The target is the putative ATP-dependent zinc protease domain-containing protein from Candidatus Bathyarchaeota archaeon.

Target sequence: MRRKKVGLVERVRVSGPKGAFWINAKIDTGSERTSLDSRLTRKIGLGPVLGYVKIRSSHRDTSMKRPVMKIKLDIAGEKFTLNAGINDRSRLRYRAIIGKDVLTAGHFLIDPAKPKPKPIHKKPKP

Starting nanobody, numbered sequentially: QVQLQESGGGLVQAGGSLRLSCAASGNISSTSSRGWYRQAPGKEREFVAAIFSSGVTLYADSVKGRFTISRDNAKNTVYLQMNSLKPEDTAVYYCASLSSDYWGQGTQVTVSS

Co-folded model of the target and the binder:
């Protein structure tokens, strides 16, 4: 079986109960969990909130908590159902991050030379 | 110095309402994402509601339709309006910053049957 390749940015389809949309997502081996900008949750009617993820602080006596929600994801011809973390990404170039959870489950190879997909019709605001 | 300060807890009969407030100090941006969590005795702290910098709100299924999170950026304050309260809502309610490690000290909500 030939492993599929992803670049540093991939066009992905994110689906929820009330819709789906295509976005360009950053491929990030430094992230354990795939995450979405909060605005995307409304567009596809995500819910329920399944709980929250604990993010260990360098202070060790506290932990940050982020809500998680189930999504369906199409990337590089492969389909996934996963629990994505919800955070604010409004000031970031990419409103979705594909983390090691997806990269491992899909057995993807990362090819930094793969051309980035063209921008999607609606531009992100800064 | 306290970074997040909850208020508005108390004792209320089932079916009643309370409004919790969470004032943040100047070290916490007035537009930052905030949330409410709660912990009943002997249970783990659980998610209740969040309001993101985008204005998007999220709720746990157990409170959806009864609780409303809102914010007043001029006062750097986030609110939790709790309606149709049930004994199961009895807990210490904590305000949190979602973008940092800050937690409030908690406010007790007790709902009697």
């Amino acid at each position: 079986m030939r492993r599929k390749k992803v670049g540093l940015v991939e066009r992905v389809r994110v689906s929820g109960p009330k819709g789906a949309f295509w976005i360009n997502a950053k491929i990030d081996t430094g992230s354990e969990r795939t995450s979405l900008d909060s605005r995307l949750t409304r567009k596809i009617g995500l819910g329920p909130v399944l709980g929250y993820v604990k993010i260990r602080s360098s202070h060790r006596d506290t932990s940050m908590k982020r809500p998680v929600m189930k999504i369906k994801l199409d990337i590089a011809g492969e389909k996934f159902t996963l629990n994505a973390g919800i955070n604010d990404r409004s000031r970031l170039r990419y409103r979705a991050i594909i983390g090691k959870d997806v990269l491992t489950a899909g057995h993807f190879l990362i090819d930094p030379a793969k051309p980035k997909p063209k921008p999607i019709h609606k531009k992100p605001k800064p | 110095q306290v970074q997040l300060q909850e208020s508005g807890g108390g004792l209320v009969q089932a079916g009643g309402s309370l409004r919790l407030s969470c004032a943040a100090s100047g070290n916490i941006s007035s537009t930052s994402s905030r949330g409410w969590y709660r912990q009943a005795p002997g249970k783990e702290r659980e998610f209740v509601a969040a309001i993101f910098s985008s204005g998007v709100t999220l709720y746990a299924d157990s409170v959806k339709g009864r609780f409303t999170i809102s914010r007043d950026n001029a006062k750097n304050t986030v609110y939790l309006q709790m309606n149709s309260l049930k004994p199961e809502d009895t807990a210490v309610y904590y305000c949190a910053s979602l973008s940092s490690d800050y937690w409030g000290q908690g406010t007790q909500v007790t709902v009697s049957s």

Every structure and outcome here is a computer prediction, and none has been measured.

## Step 1: V56D and D101K

Where does the variant with V56D in CDR2 and D101K in CDR3 land relative to the starting design?

Prediction: Far below it. The binder's Val56 rests against the target's Ser38 and Arg39, and its Asp101 against the target's Thr62. With both changed, no reliable pose emerges, and this step cannot apportion the blame.

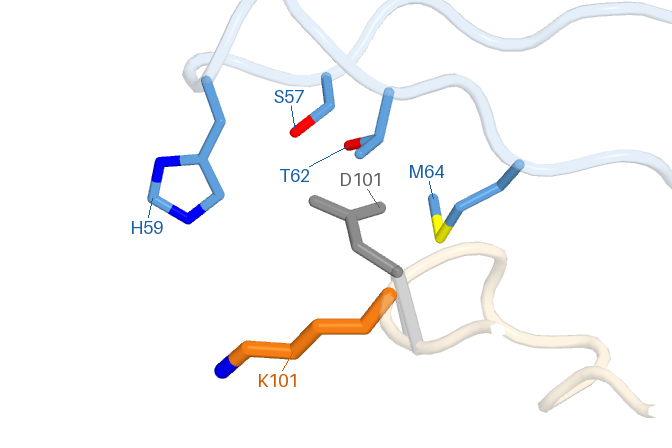
D101K overlaid on the starting pose near Ser57, His59, Thr62 and Met64, with the old side chain gray, the new one orange and target residues blue. In every panel, a dashed line is a polar contact in that particular model; the description keeps to bonds found in a majority of the models.

## Step 2: F52V and L58W

Do F52V and L58W, both in CDR2, make a weaker or stronger partner?

Prediction: Much weaker, it appears. Phe52 lies across the target's Ser38, Pro67, Ile86, Asn87 and Asp88, while Leu58 meets its Val49, Pro67, Met69 and Ile86. Shrinking one and enlarging the other may spoil the fit to this largely hydrophobic patch, and the pose becomes uncertain.

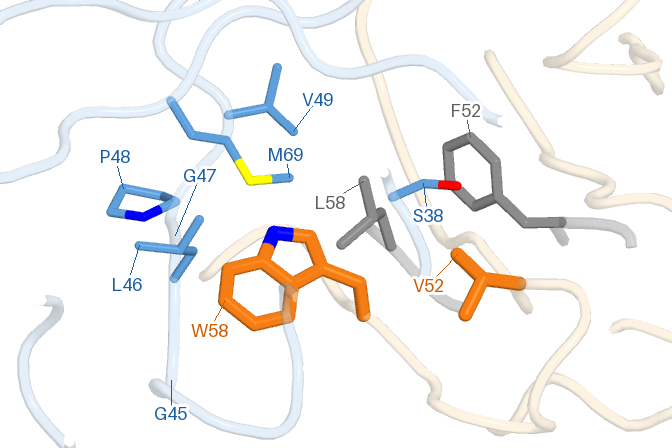
L58W and F52V near the target's Ser38, Pro48, Val49 and Met69.

## Step 3: S100T

Would you expect S100T, in CDR3, to loosen the binder's hold?

Prediction: No, the hold is about the same. Ser100 only grazes the target's Met64. Threonine hydrogen-bonds to the target's Lys65 through its backbone, but this brings no clear gain and the edit is dropped.

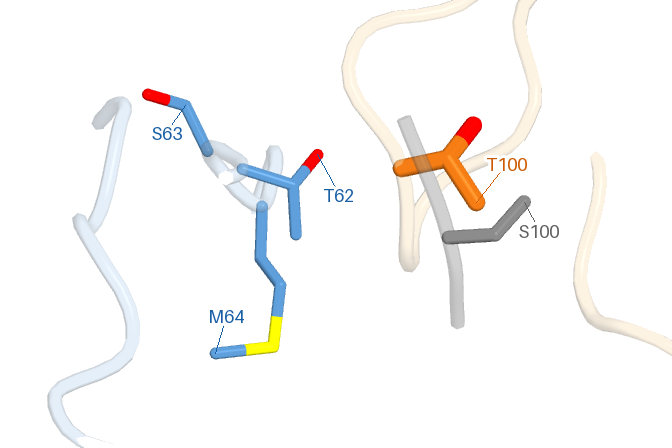
S100T beside the target's Thr62, Ser63 and Met64.

## Step 4: V56S

Where does V56S land relative to the current lead, still the starting design?

Prediction: Far below it, with no dependable pose. Serine probably offers too little nonpolar surface to replace valine against the target's Ser38 and Arg39.

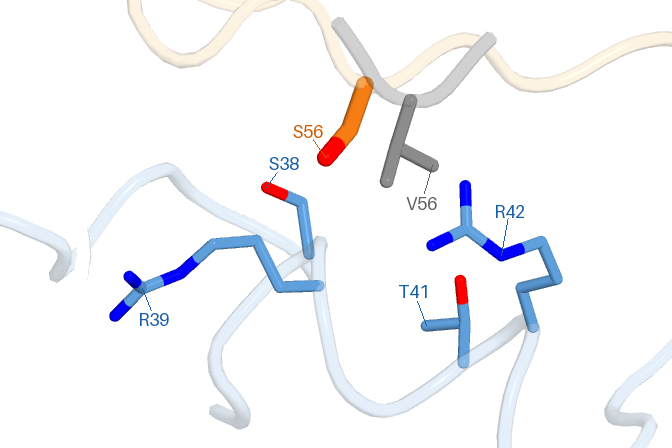
V56S beside the target's Ser38, Arg39, Thr41 and Arg42.

## Step 5: F52R

Is the F52R variant a weaker or stronger partner?

Prediction: Much weaker, it appears. A flexible, charged chain replaces the flat ring, and the binder finds no convincing placement. Arginine could in principle pair with the target's Asp88, but packing on its Pro67 and Ile86 seems to matter more.

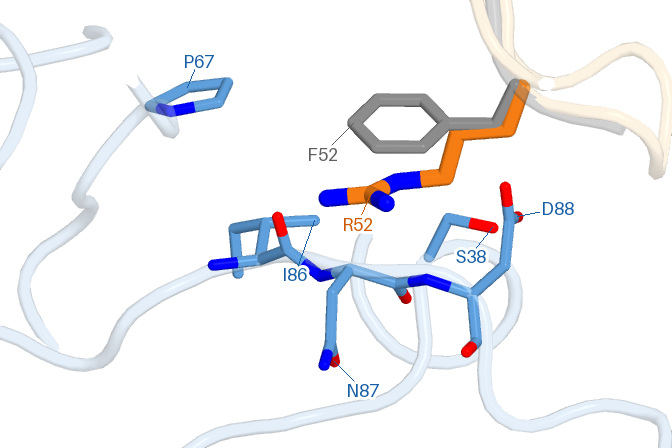
F52R overlaid on the lead's pose among the target's Ser38, Pro67, Ile86, Asn87 and Asp88.

## Step 6: S54T and S99Y

Would you expect S54T in CDR2, together with S99Y in CDR3, to loosen the hold?

Prediction: Yes, it loosens greatly. Ser54 hydrogen-bonds to the target's Ser38 and leans on its Arg39, while Ser99 just brushes its Met64. Both replacements add bulk, especially tyrosine, and the variant has no trustworthy pose to show which one interferes.

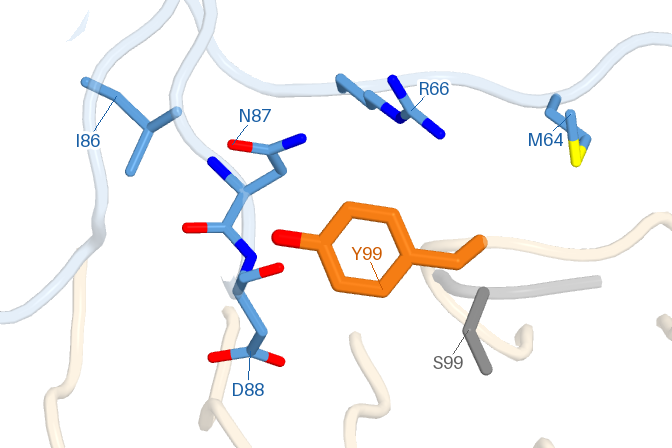
S99Y overlaid on the lead's pose near the target's Met64, Arg66, Asn87 and Asp88.

## Step 7: S33G

Where does S33G, in CDR1, land relative to the current lead?

Prediction: Below it. Glycine lacks the hydroxyl that bonds Ser33 to the target's Asp88, and it makes the backbone more flexible. Either could explain why the pose becomes uncertain.

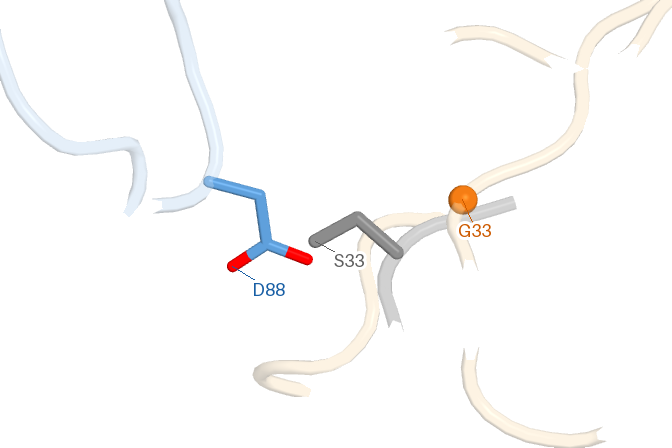
S33G near the target's Asp88.

## Step 8: L58N

Does L58N make a weaker or stronger partner?

Prediction: Much weaker, it appears, with no reliable pose. Asparagine is close to leucine in size but polar, so it is probably a poor match for the target's greasy Val49, Pro67, Met69 and Ile86.

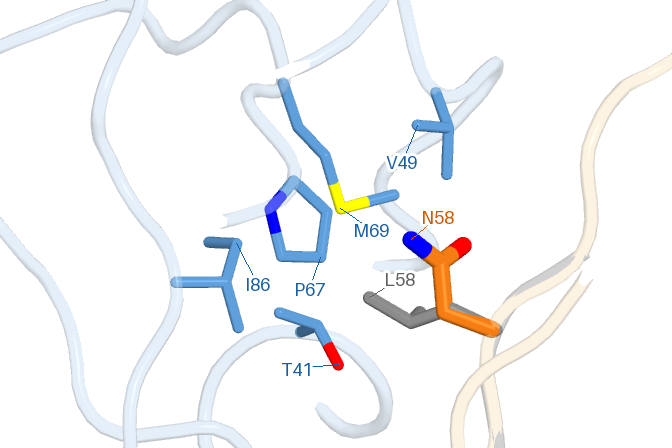
L58N overlaid on the lead's pose near the target's Val49, Pro67, Met69 and Ile86.

## Step 9: S100R

Would you expect S100R to loosen the hold?

Prediction: No, it is essentially unchanged, and the edit is not kept. Like threonine, arginine trades a faint touch on the target's Met64 for a backbone hydrogen bond to its Lys65. Such different residues behaving alike suggests that this side chain contributes little.

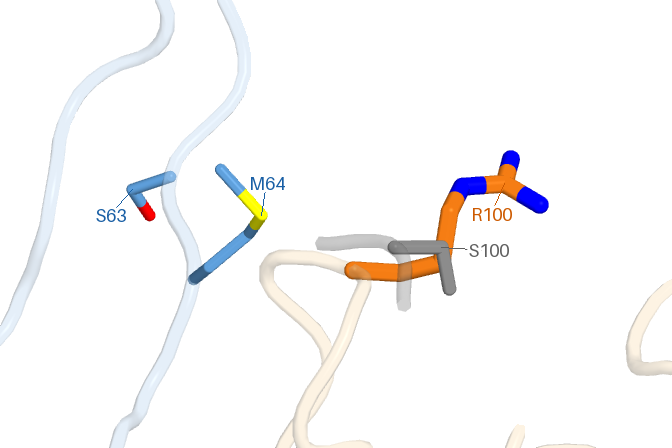
S100R beside the target's Ser63 and Met64.

## Step 10: S33I

Where does S33I land relative to the current lead?

Prediction: Far below it, without a credible pose. Isoleucine replaces the hydroxyl bonded to the target's Asp88 with a branched hydrocarbon, which may crowd that charged group.

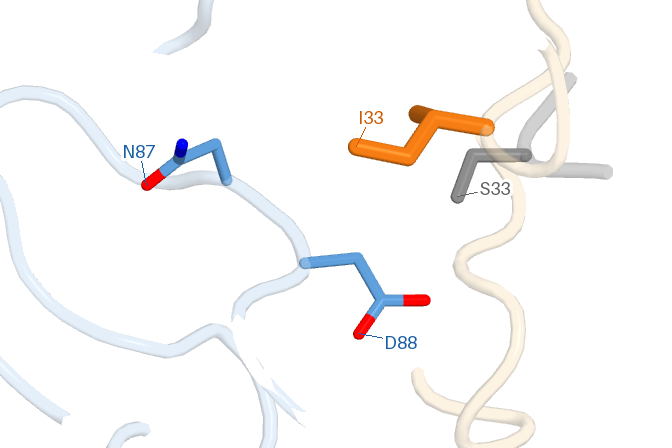
S33I near the target's Asn87 and Asp88.

## Step 11: F52Y and S54D

Do F52Y and S54D together make a weaker or stronger partner?

Prediction: Much weaker, it appears. One edit adds a hydroxyl to the ring that covers the target's Pro67 and Ile86, and the other puts a negative charge by its Ser38 and Arg39. The pose is too uncertain to implicate either alone.

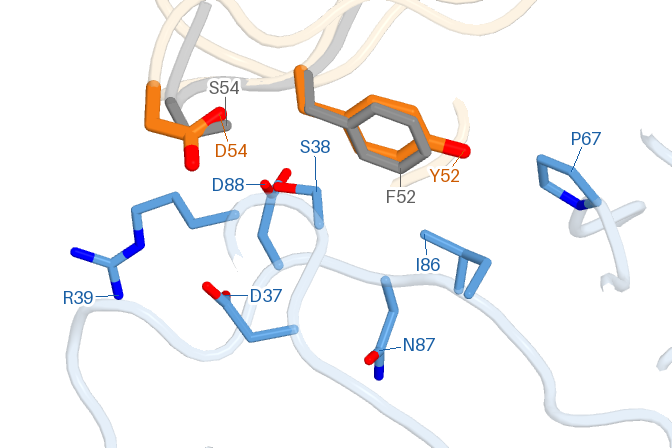
F52Y and S54D overlaid on the lead's pose near the target's Asp37, Ser38, Arg39, Pro67, Ile86 and Asp88.

## Step 12: S54T

Would you expect S54T alone to loosen the hold?

Prediction: No, it stays much as it was, so the lead stands. Threonine keeps the hydrogen bond to the target's Ser38 and the contact with Arg39, and the binder's framework Phe47 gains packing on the target's Tyr52. This points to S99Y, alone or in combination, as the trouble in step 6.

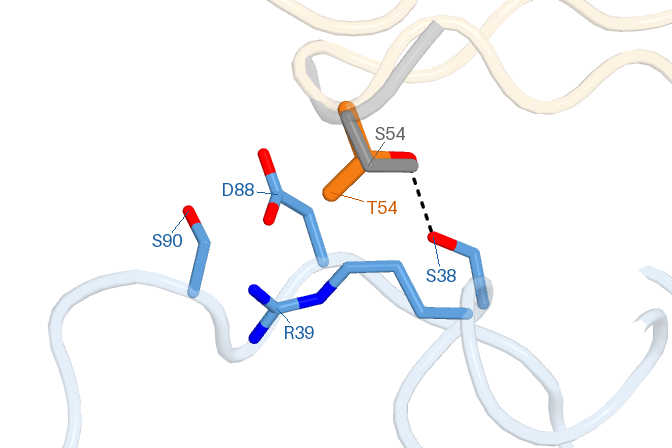
S54T among the target's Ser38, Arg39, Asp88 and Ser90.

## Step 13: L98K

Where does L98K, in CDR3, land relative to the current lead?

Prediction: Below it. Leu98 lightly touches the target's Lys65, whereas lysine skims its Ser63, Met64, Asn87 and Asp88 without a firm bond. A positive charge near Lys65 may be unwelcome, but such faint contacts do not settle the cause.

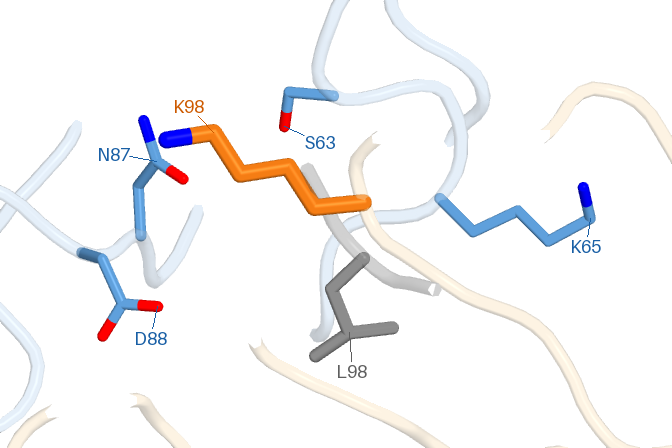
L98K near the target's Ser63, Lys65, Asn87 and Asp88.

## Step 14: S33L

Is the S33L variant a weaker or stronger partner?

Prediction: Much weaker, it appears. Leucine cannot replace serine's bond to the target's Asp88, and again no clear pose forms. Since glycine costs less than leucine or isoleucine, nonpolar bulk seems especially harmful here.

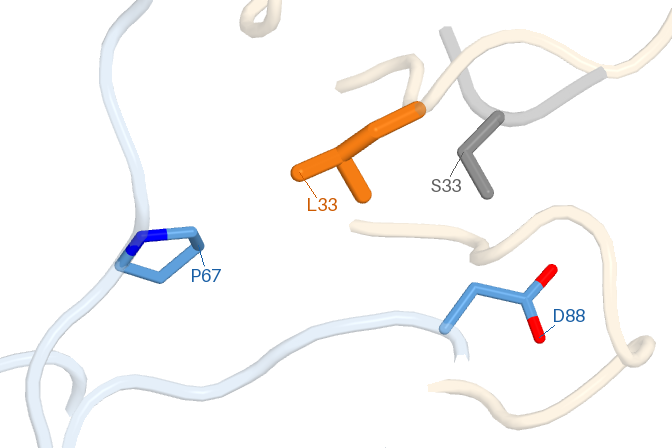
S33L near the target's Pro67 and Asp88.

## Step 15: V56D

Would you expect V56D alone to loosen the hold?

Prediction: Yes, severely, enough to account for step 1 without D101K. Aspartate might seem a natural partner for the target's Arg39, yet it yields no dependable pose. Together with V56S, this suggests that the position needs valine's nonpolar packing on Ser38 and Arg39.

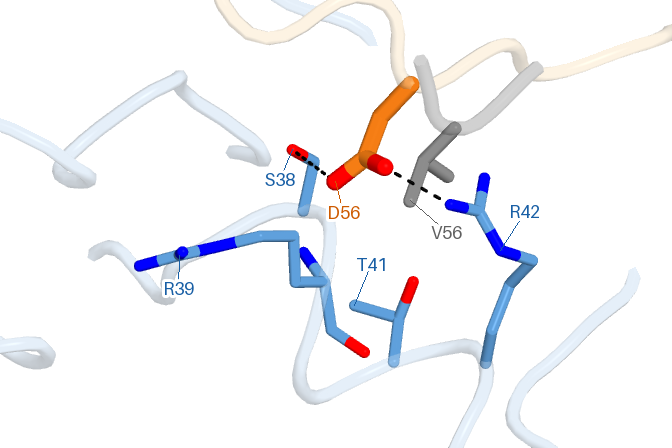
V56D beside the target's Ser38, Arg39, Thr41 and Arg42.

## Step 16: S53G

Where does S53G, in CDR2, land relative to the current lead?

Prediction: Far above it, and it becomes the current lead. Ser53 bonds to the target's Asp88 through both backbone and side chain. Glycine keeps only the backbone bond, and the binder's Ser33 also lets go of Asp88, so that contact is evidently dispensable here. Lost bonds do not explain the gain, but glycine's small size and flexibility may let the loop settle better.

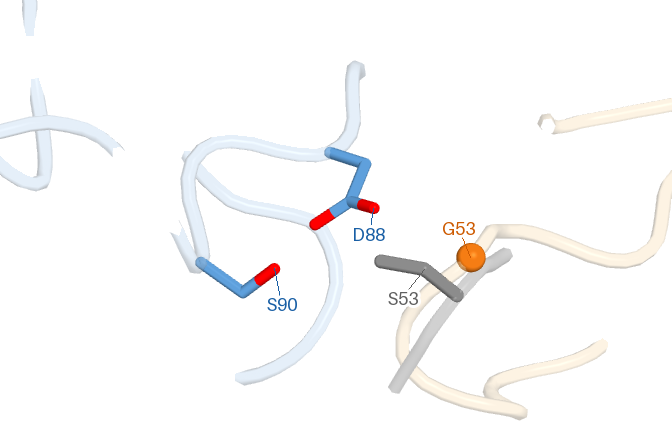
S53G beside the target's Asp88 and Ser90.

## Step 17: S99N

Does adding S99N to the S53G lead make a weaker or stronger partner?

Prediction: Stronger, it appears, and the edit is carried forward. Asparagine grazes the target's Ser63 and Met64 just as serine does, while the binder's framework Tyr37 loses its packing on the target's Lys65. These contacts leave the improvement unexplained.

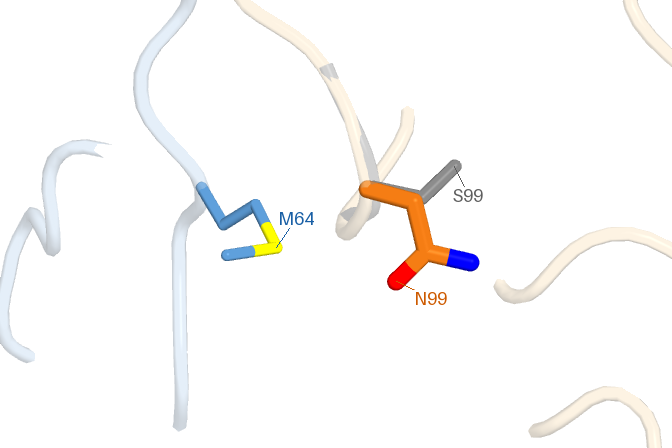
S99N near the target's Met64.

## Step 18: G55S and S100K

Would you expect G55S in CDR2, together with S100K, to loosen the current lead's hold?

Prediction: Yes, greatly, and both are dropped. Gly55 brushes the target's Arg42, but serine makes no lasting contact. Lys100 preserves the backbone bond to the target's Lys65, while the binder's Asp101 loses a hydrogen bond to the target's Ser63. Earlier tolerance at position 100 casts suspicion on G55S, which may strain the CDR2 turn, though neither edit is tested alone.

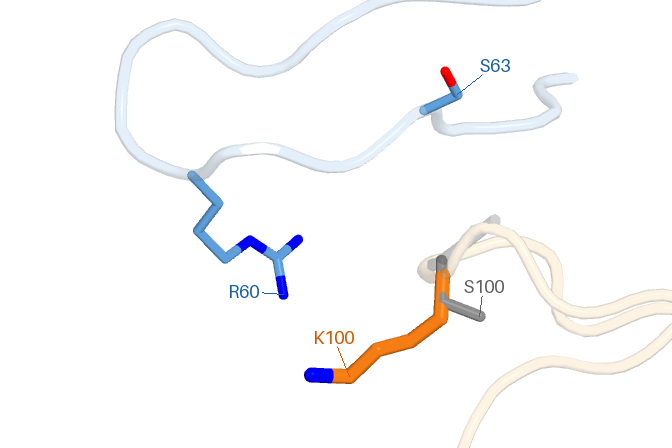
S100K near the target's Arg60 and Ser63.

## Step 19: S54D and D101H

Where does the variant with S54D and D101H land relative to the current lead?

Prediction: Above it, and both edits are kept. Asp54 retains serine's hydrogen bond to the target's Ser38 and its backbone bond to Asp88. It adds a salt bridge with Arg39, despite lying near the like charges of Asp37 and Asp88. His101 gives up aspartate's contacts with the target's Thr62 and Ser63 and rests on Met64.

Elsewhere, the binder's Ser97 and Leu98 lose backbone bonds to the target's Lys65, but its framework gains ground. Tyr37 bonds to the Lys65 backbone, Glu44 forms a salt bridge with the target's Lys54, and the Arg45 backbone bonds to the target's Tyr52. Neither edit can take sole credit. Aspartate's acceptance here does make F52Y the likelier culprit in step 11, although the lead has since changed.

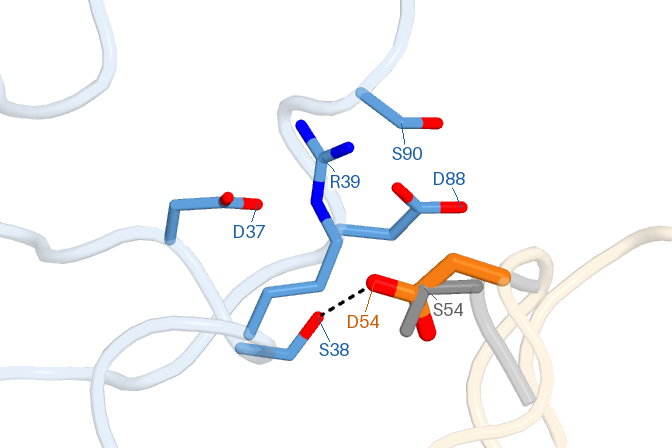
S54D among the target's Asp37, Ser38, Arg39, Asp88 and Ser90.

## What this target wants

The best design carries S53G, S54D, S99N and D101H. It is predicted to be a far better partner than the start, with a confidently modelled interface.

Final sequence: QVQLQESGGGLVQAGGSLRLSCAASGNISSTSSRGWYRQAPGKEREFVAAIFGDGVTLYADSVKGRFTISRDNAKNTVYLQMNSLKPEDTAVYYCASLNSHYWGQGTQVTVSS

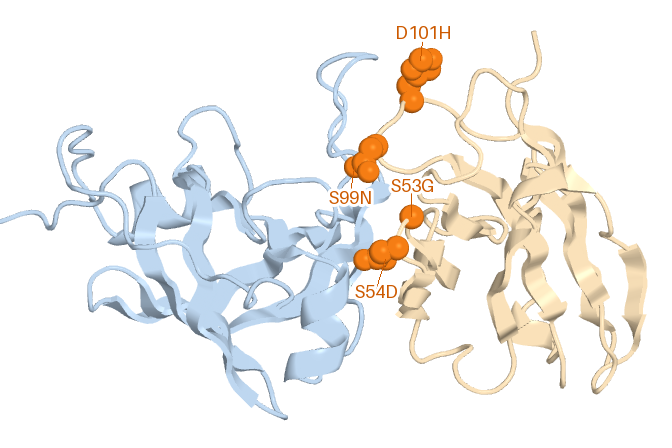
The final complex, with the target pale blue, the binder pale orange and the changed side chains as orange spheres.

The predictions favor a nonpolar core in the binder's CDR2. Phe52 and Leu58 cover the patch around the target's Pro67 and Ile86, and Val56 lies against its Ser38 and Arg39. Between them, they favor Gly53, whose backbone bonds to the target's Asp88, and a small hydrogen-bonding residue at 54. Aspartate works there alongside His101.

The binder's framework Tyr37, Phe47 and Trp103 supply aromatic packing across the target's Val49, Tyr52, Lys65 and Pro67. In CDR3, the predictions favor Leu98 against the target's Lys65 and the modest, polar Asn99, which in the final model hydrogen-bonds to the target's Arg66 and Asn87. Position 100 bonds through its backbone and tolerates threonine or arginine.

They argue against polar or charged replacements in the nonpolar core, lysine at 98, and glycine or bulky hydrophobic residues in place of Ser33. Tyrosine at 52 or 99 and serine at 55 are also suspect, though each is seen only alongside another edit.